The target was the YgiT-type zinc finger protein from Ammoniphilus.

Target sequence: MNFCCGADMLLTIAHLNLEETTMRNVPILFCLACENMNIHPDVELEFELLKEYACGDRAGEVDLQPYVNRLARERLYDPKNHVEYLRMEHVVKEQIDRALEMYSVAQSTEDPEWKEELVQRLVALNEKGKKKVQS

Starting nanobody, numbered sequentially: EVQLVESGGGLVQAGGSLRLSCAASGFTDSIISMTWYRQAPGKEREWVAAIFNKGLTLYADSVKGRFTISRDNSKNTVYLQMNSLKPEDTAVYYCNVRARGRGRGPEDYWGQGTQVTVSS

Co-folded model of the target and the binder:
Amino acid sequence: MNFCCGADMLLTIAHLNLEETTMRNVPILFCLACENMNIHPDVELEFELLKEYACGDRAGEVDLQPYVNRLARERLYDPKNHVEYLRMEHVVKEQIDRALEMYSVAQSTEDPEWKEELVQRLVALNEKGKKKVQS
Amino acid sequence: EVQLVESGGGLVQAGGSLRLSCAASGFTDSIISMTWYRQAPGKEREWVAAIFNKGLTLYADSVKGRFTISRDNSKNTVYLQMNSLKPEDTAVYYCNVRARGRGRGPEDYWGQGTQVTVSS
């Protein structure tokens, strides 16, 4: 189970190089703590179908956006929903607060694996502004 | 033999521009992200801007719209273009590279820093 990449994943749009094809406008979920990036589940089917089509046709560049269903397209491609639009200080604070709440739950249920994941997540989030440079 | 070499710092008047560079060498592993931090005298170190694989760029709210991070993958070099500089941007700027080794977790590497001074 991947607690680090759960509900705190942030939306962005990326262009992916898939062997000989570049696929434009792919919705990606990004974890601020571990920096993993995954294809957004709401476009996974369209992504796989277009990838198969583009690779078989040896197209140089394809655009995913027109193939996403209309409701998902309206939500996923609105720039106001993208991480680049967000206030980073607020995002980091909110994710730290949520991780601390989840840590309290993990302590009460005595789940050591979950506790360790949350500690590593808190360390990663805090380090974005706290590391000292040593010579 | 991993090395990070920052350059491009200096003295500039408010409203001016500088371009910082961080050249990364000796990496055999995949680079996950390249990040600029800064530390002003008497203050805690502050995250400034980062570029991740797949091209995502993120900025601290205080620099968004004025600073631009970019990466030259052929040279493993990251740049920070700093425009409309203000005296509060005065700091030592540090480059950080996060890379993933085979069979190891991600590791952070730091440069020595480059001084940026913005006079009023």
């Amino acid at each position: 189970m991947n607690f680090c990449c759960g509900a705190d994943m942030l939306l962005t749009i990326a262009h992916l190089n898939l062997e000989e094809t570049t696929m434009r406008n792919v919705p990606i979920l990004f974890c601020l703590a571990c920096e993993n990036m995954n294809i957004h589940p709401d476009v996974e089917l369209e992504f796989e179908l277009l990838k198969e089509y583009a690779c078989g046709d040896r197209a140089g560049e394809v655009d995913l956006q027109p193939y996403v269903n209309r409701l998902a397209r309206e939500r996923l491609y609105d720039p106001k929903n993208h991480v680049e639009y967000l206030r980073m200080e607020h995002v980091v604070k909110e994710q730290i607060d949520r991780a601390l709440e989840m840590y309290s739950v993990a302590q009460s249920t005595e789940d050591p694996e979950w506790k360790e994941e949350l500690v590593q997540r808190l360390v990663a989030l805090n380090e974005k502004g706290k590391k000292k440079v040593q010579s | 033999e991993v090395q990070l070499v920052e350059s491009g710092g200096g003295l500039v008047q408010a409203g001016g521009s500088l371009r910082l560079s961080c050249a990364a060498s000796g990496f055999t592993d995949s680079i996950i992200s390249m990040t600029w931090y800064r530390q002003a005298p008497g203050k805690e170190r502050e995250w400034v801007a980062a570029i991740f694989n797949k091209g995502l760029t993120l900025y601290a709210d205080s620099v968004k719209g004025r600073f631009t991070i970019s990466r030259d993958n052929s040279k493993n070099t990251v740049y920070l273009q700093m425009n409309s500089l203000k005296p509060e941007d005065t700091a030592v700027y540090y480059c950080n590279v996060r890379a993933r080794g085979r069979g190891r977790g991600p590791e952070d590497y730091w440069g020595q820093g480059t001084q940026v001074t913005v006079s009023s």

Every structure and outcome here reflects a prediction of the interface, and none was measured in a lab.

The first variant combined F52Y and R98H. Judged against the starting design, it showed greatly diminished predicted binding. The binder's Phe52 in CDR2 had rested against target Phe30, Glu35 and Met37, while its Arg98 in CDR3 formed a salt bridge with Glu35. An added hydroxyl or the loss of a long, charged side chain could have been responsible, but no reliable pose emerged to settle it.

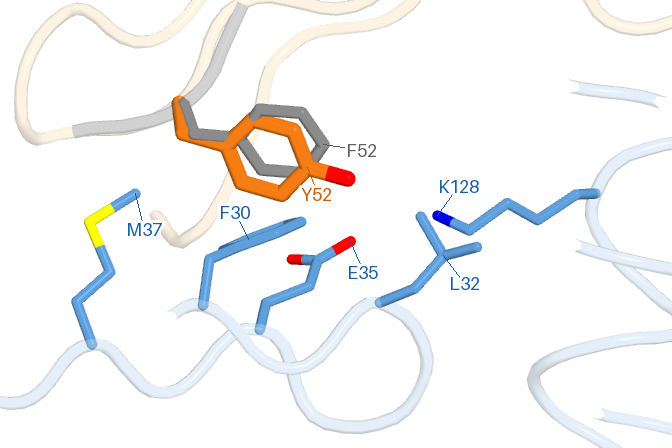
F52Y laid onto the earlier pose, with the old side chain gray, the new one orange, and target residues including Phe30, Glu35 and Met37 blue. Only one of the repeated predictions is pictured each time, with dashes for its possible hydrogen bonds; a bond that most other predictions lack is treated as absent in the text.

When the starting binder carried N53F and K54E, both in CDR2, its predicted affinity fell. Asn53 had grazed target Met37, and Phe53 found no lasting contact. Glu54 touched target Leu16 and Met37 just as lysine had, so perhaps a shorter, acidic side chain suited those greasy neighbors less well.

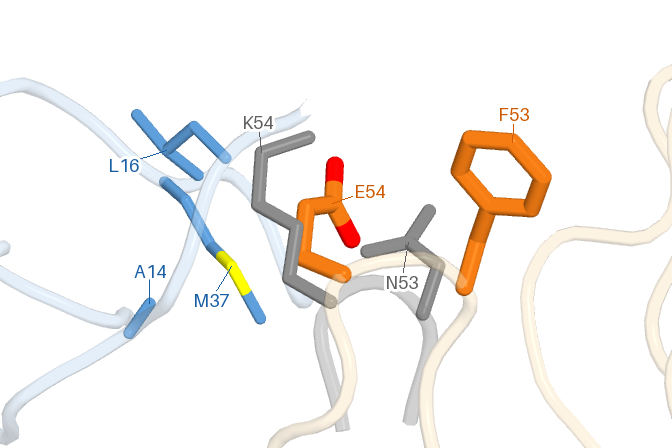
N53F and K54E with target Ala14, Leu16 and Met37.

Predicted affinity for S33A with F52W was severely compromised, and the binder could not be placed confidently. In CDR1, alanine removed the hydroxyl that could hydrogen-bond to target Glu35, as Ser33 had. Tryptophan may also have crowded target Phe30 and Met37.

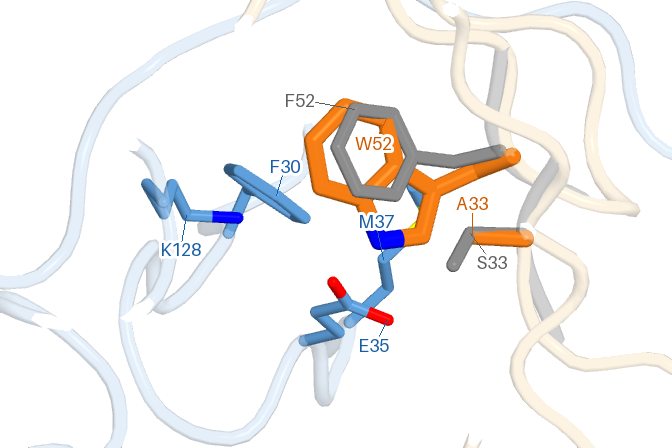
S33A and F52W laid onto the earlier pose, with target Phe30, Glu35 and Met37.

The F52E and K54G variant was also compared with the start, and its modelled binding was judged far worse. No dependable pose came out. One swap put a charge where a ring had met target Phe30, and the other deleted the side chain lying against target Leu16 and Met37. Either could have cost nonpolar packing.

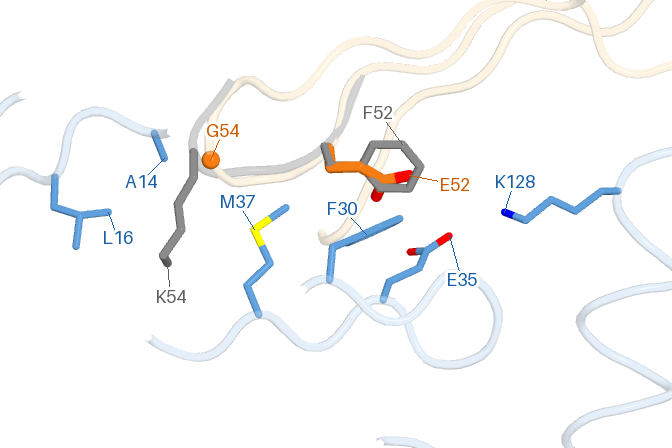
F52E and K54G laid onto the earlier pose, with target Leu16, Phe30, Glu35 and Met37.

Given K54F and T57R in CDR2, the binder was expected to bind better, and this became the best design so far. Where lysine had reached target Leu16 and Met37, Phe54 contacted Ala14, Ile28, Phe30 and Met37, and its backbone hydrogen-bonded to that of target His15. Binder position 57 only brushed target Glu84 before and after, while binder Leu56 lost contact with Met37. Fuller coverage of the hydrophobic patch seemed the likely reason, though neither swap was tested alone.

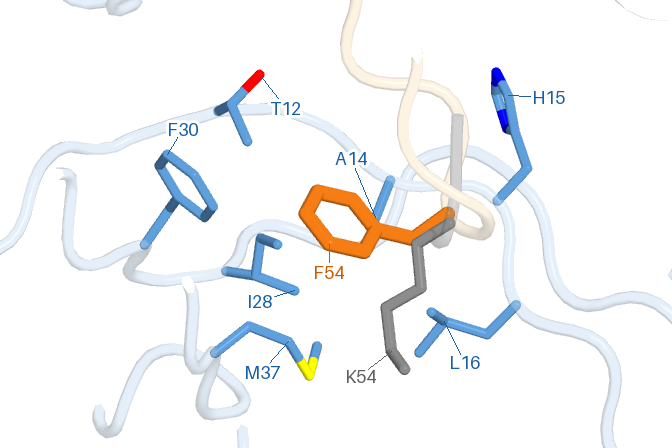
K54F with target Ala14, His15, Ile28, Phe30 and Met37.

Next to that design, the variant with F54L and P106H was predicted to bind better. Leu54 gave up target Phe30 and the His15 hydrogen bond, kept Ala14, Ile28 and Met37, and added Leu16. The binder's Leu56 regained target Met37, and its Leu58 picked up target Phe30, so a smaller side chain may have let these neighbors settle in. Position 106 in CDR3 made no stable contact either way. Both swaps joined T57R in the new best design so far.

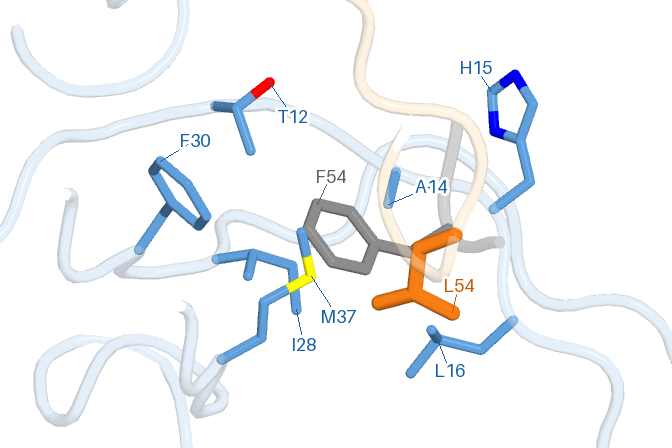
F54L with target Ala14, Leu16, Ile28 and Met37.

Judged against the best design so far, L56I with L58F sharply diminished predicted binding. Both CDR2 leucines had lain against target Phe30, Val83 and Glu84, with Leu56 also reaching Met37 and Leu58 reaching Met88. The variant stayed hydrophobic yet had no trustworthy pose, suggesting that shape mattered at one or both positions.

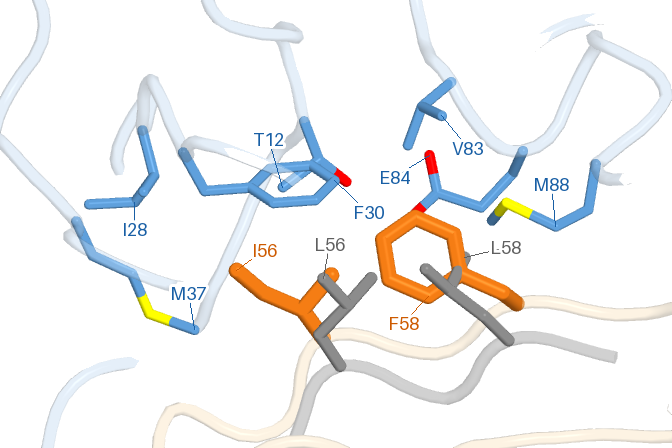
L56I and L58F with target Phe30, Met37, Val83, Glu84 and Met88.

When the binder carried L54M and R98Y instead, its computed affinity fell steeply, and its placement became uncertain. Arg98 had by now formed salt bridges with both target Glu35 and Glu127, which tyrosine could not replace. Methionine looked like the milder swap, but its effect could not be separated out.

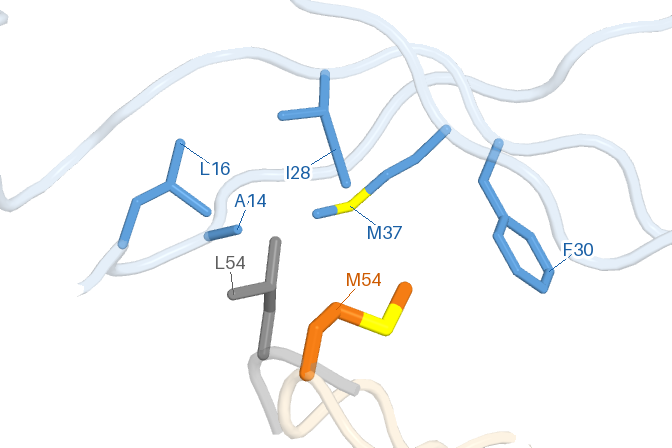
L54M with target Ala14, Leu16, Ile28 and Met37.

For N53F with L54E, predicted affinity was badly compromised. Phe53 again found no steady partner. Glu54 kept only target Met37, losing Ala14, Leu16 and Ile28, consistent with a carboxylate preferring water to a nonpolar surface. Binder Phe52 gained contact with target Met37, and binder Arg98 no longer sat near the like charge of target Lys128, but these changes evidently did not compensate.

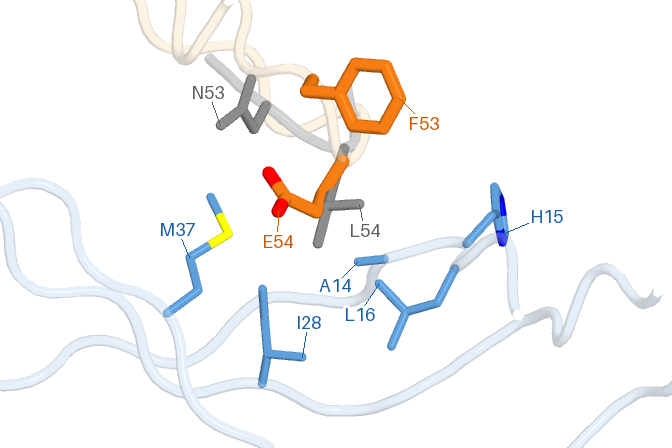
N53F and L54E with target Ala14, Leu16, Ile28 and Met37.

The L54Y and L58F variant was weighed against the best design so far, and its modelled binding was judged far worse. Two well-packed leucines became larger, rigid aromatics, and no convincing complex resulted. Since binder position 54 had accepted phenylalanine earlier, crowding at 58 seemed plausible, although tyrosine's hydroxyl could also have hurt.

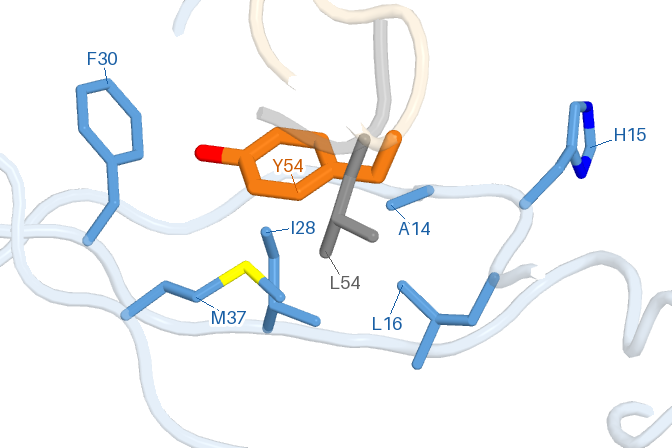
L54Y with target Ala14, Leu16, Ile28 and Met37.

Given N53R and L58F, the binder was expected to bind far worse. Asn53 had only skimmed target Met37, whereas Leu58 had been well seated against target Phe30 and Val83. This third loss of a reliable pose with L58F cast suspicion on the ring, though it always came with another swap.

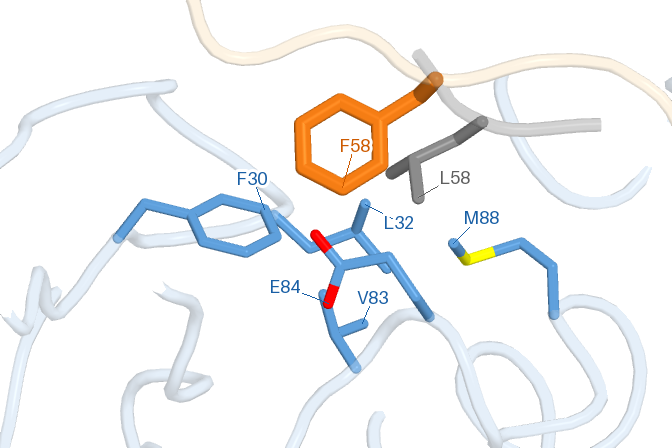
L58F with target Phe30, Val83, Glu84 and Met88.

Next to the best design so far, the F52Y and R57Y variant was predicted to bind worse. Tyr52 kept target Phe30 and Glu35, added Met37 and made a hydrogen bond to Glu35. Tyr57, like arginine, hardly reached target Glu84. These contacts did not explain the decline.

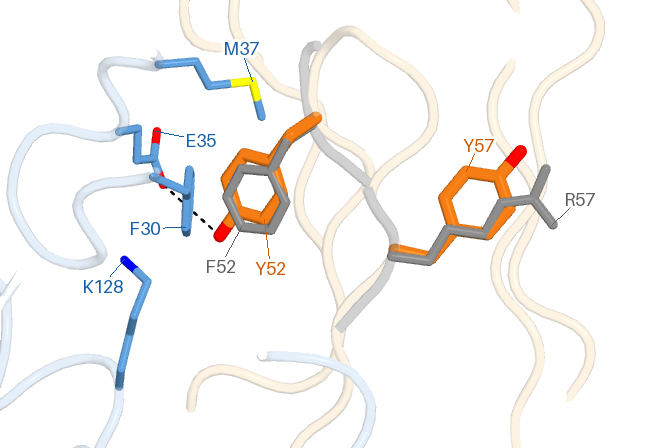
F52Y and R57Y with target Phe30, Glu35 and Met37.

Against the same design, S33R with L56Y conferred much weaker predicted binding and left the pose unresolved. Arginine might seem a natural partner for target Glu35, but it may have been too long for the spot where Ser33 hydrogen-bonded. Tyrosine may likewise have overfilled Leu56's place among target Phe30, Met37 and Val83.

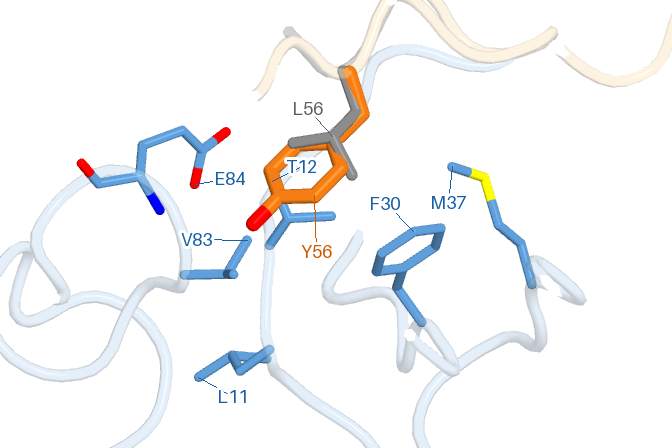
L56Y laid onto the earlier pose, with target Phe30, Met37, Val83 and Glu84.

With L54E and A99G, the binder's computed affinity fell a long way. Glu54 held on to target Leu16 and Met37 but lost Ala14 and Ile28, while binder Phe52 gained Met37. Position 99 in CDR3 had no consistent contact before or after, although glycine could have loosened the loop. Every variant with Glu54 had lost ground, suggesting a poor match for this patch.

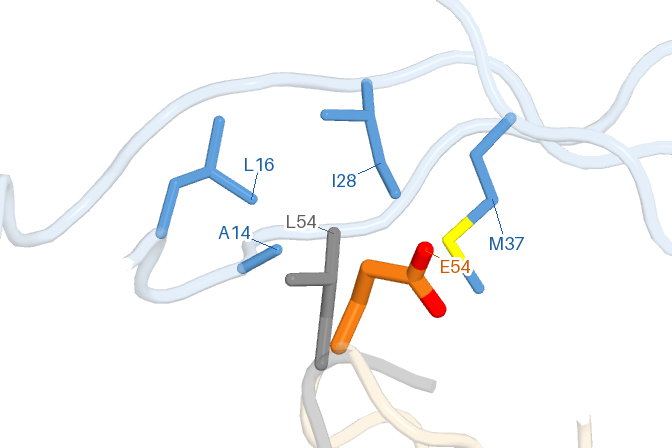
L54E with target Ala14, Leu16, Ile28 and Met37.

Predicted affinity for L54P with L58M was heavily compromised, with no credible pose to inspect. Proline could have distorted CDR2 and given up the reach to target Leu16 and Ile28. Flexible, unbranched methionine may also have fitted less snugly than leucine against target Phe30 and Val83.

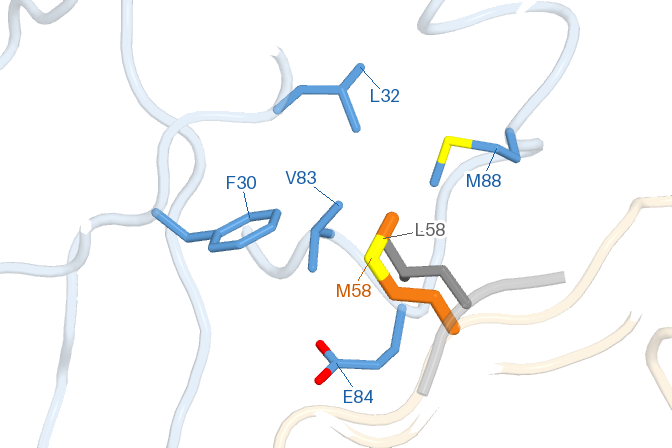
L58M with target Phe30, Val83, Glu84 and Met88.

The L56H and R98H variant was compared with the best design so far, and its computed binding was judged far worse. The binder had no clear placement. Histidine brought polarity to Leu56's largely nonpolar site and, being short and mostly neutral, was unlikely to preserve Arg98's salt bridges to target Glu35 and Glu127.

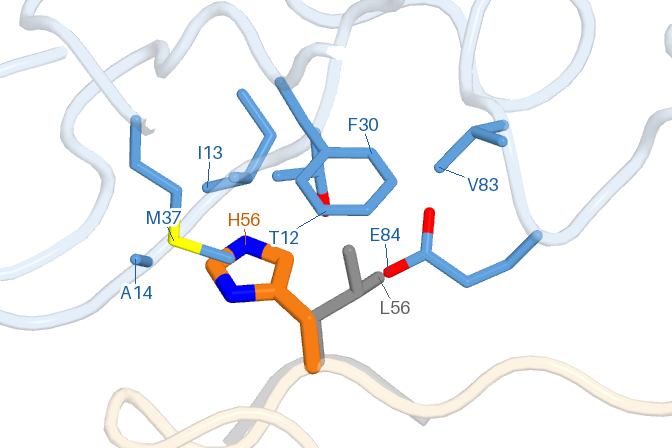
L56H laid onto the earlier pose, with target Phe30, Met37, Val83 and Glu84.

Given R57Y and L58I, the binder was expected to bind far worse, again without a reliable pose. Arg57 had made only glancing contact with target Glu84, and an earlier R57Y variant had kept its pose. That pointed tentatively to isoleucine, whose branch near the backbone may have disturbed the fit against target Phe30, Val83 and Met88.

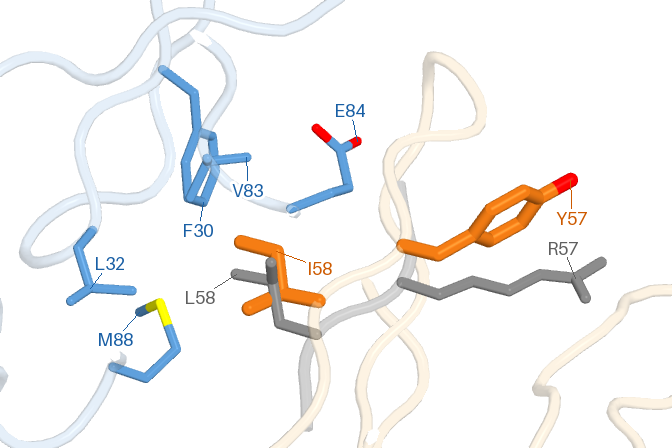
R57Y and L58I with target Phe30, Val83, Glu84 and Met88.

The overall best was the sixth variant, carrying K54L, T57R and P106H relative to the start. Its predicted binding was far better than the starting design's, and its interface was modelled with confidence.

Final sequence: EVQLVESGGGLVQAGGSLRLSCAASGFTDSIISMTWYRQAPGKEREWVAAIFNLGLRLYADSVKGRFTISRDNSKNTVYLQMNSLKPEDTAVYYCNVRARGRGRGHEDYWGQGTQVTVSS

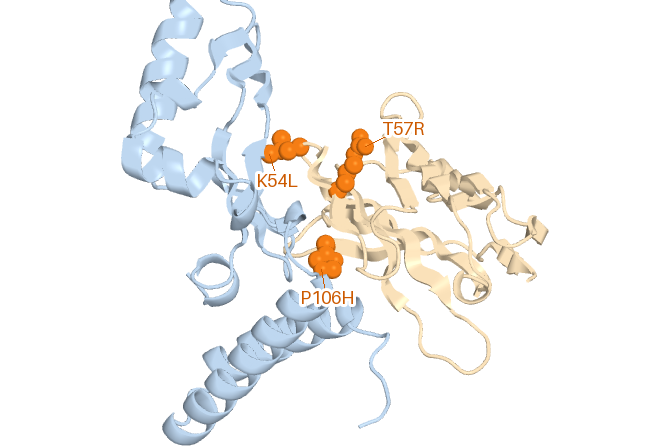
The whole final complex, with the target pale blue, the binder pale orange and the side chains changed by K54L, T57R and P106H as orange spheres.

For this target, the predictions favored a closely fitted hydrophobic CDR2. Binder Leu54 covered target Ala14, Leu16, Ile28 and Met37, while binder Phe52, Leu56 and Leu58 gathered around target Phe30, the two leucines extending to Val83 and Glu84. Both improvements included a nonpolar swap at position 54, with leucine in the better design. The contributions of binder Arg57 and His106 remained unclear.

Around that core, the favored design kept small, polar Ser33 for target Glu35 and long, positive Arg98 for target Glu35 and Glu127. In the binder's framework, Trp47 lay against target Lys128, Asp61 hydrogen-bonded to the target backbone at Met88 and Glu89, and Lys64 did so at Leu86, though none of these was varied.

The predictions disfavored variants that put glutamate at binder position 54, replaced Ser33, Phe52 or Arg98, or reshaped Leu56 or Leu58, even to isoleucine. Because all swaps came in pairs, those warnings were inferences about individual positions, best supported where the pattern recurred, as with Glu54 and Phe58.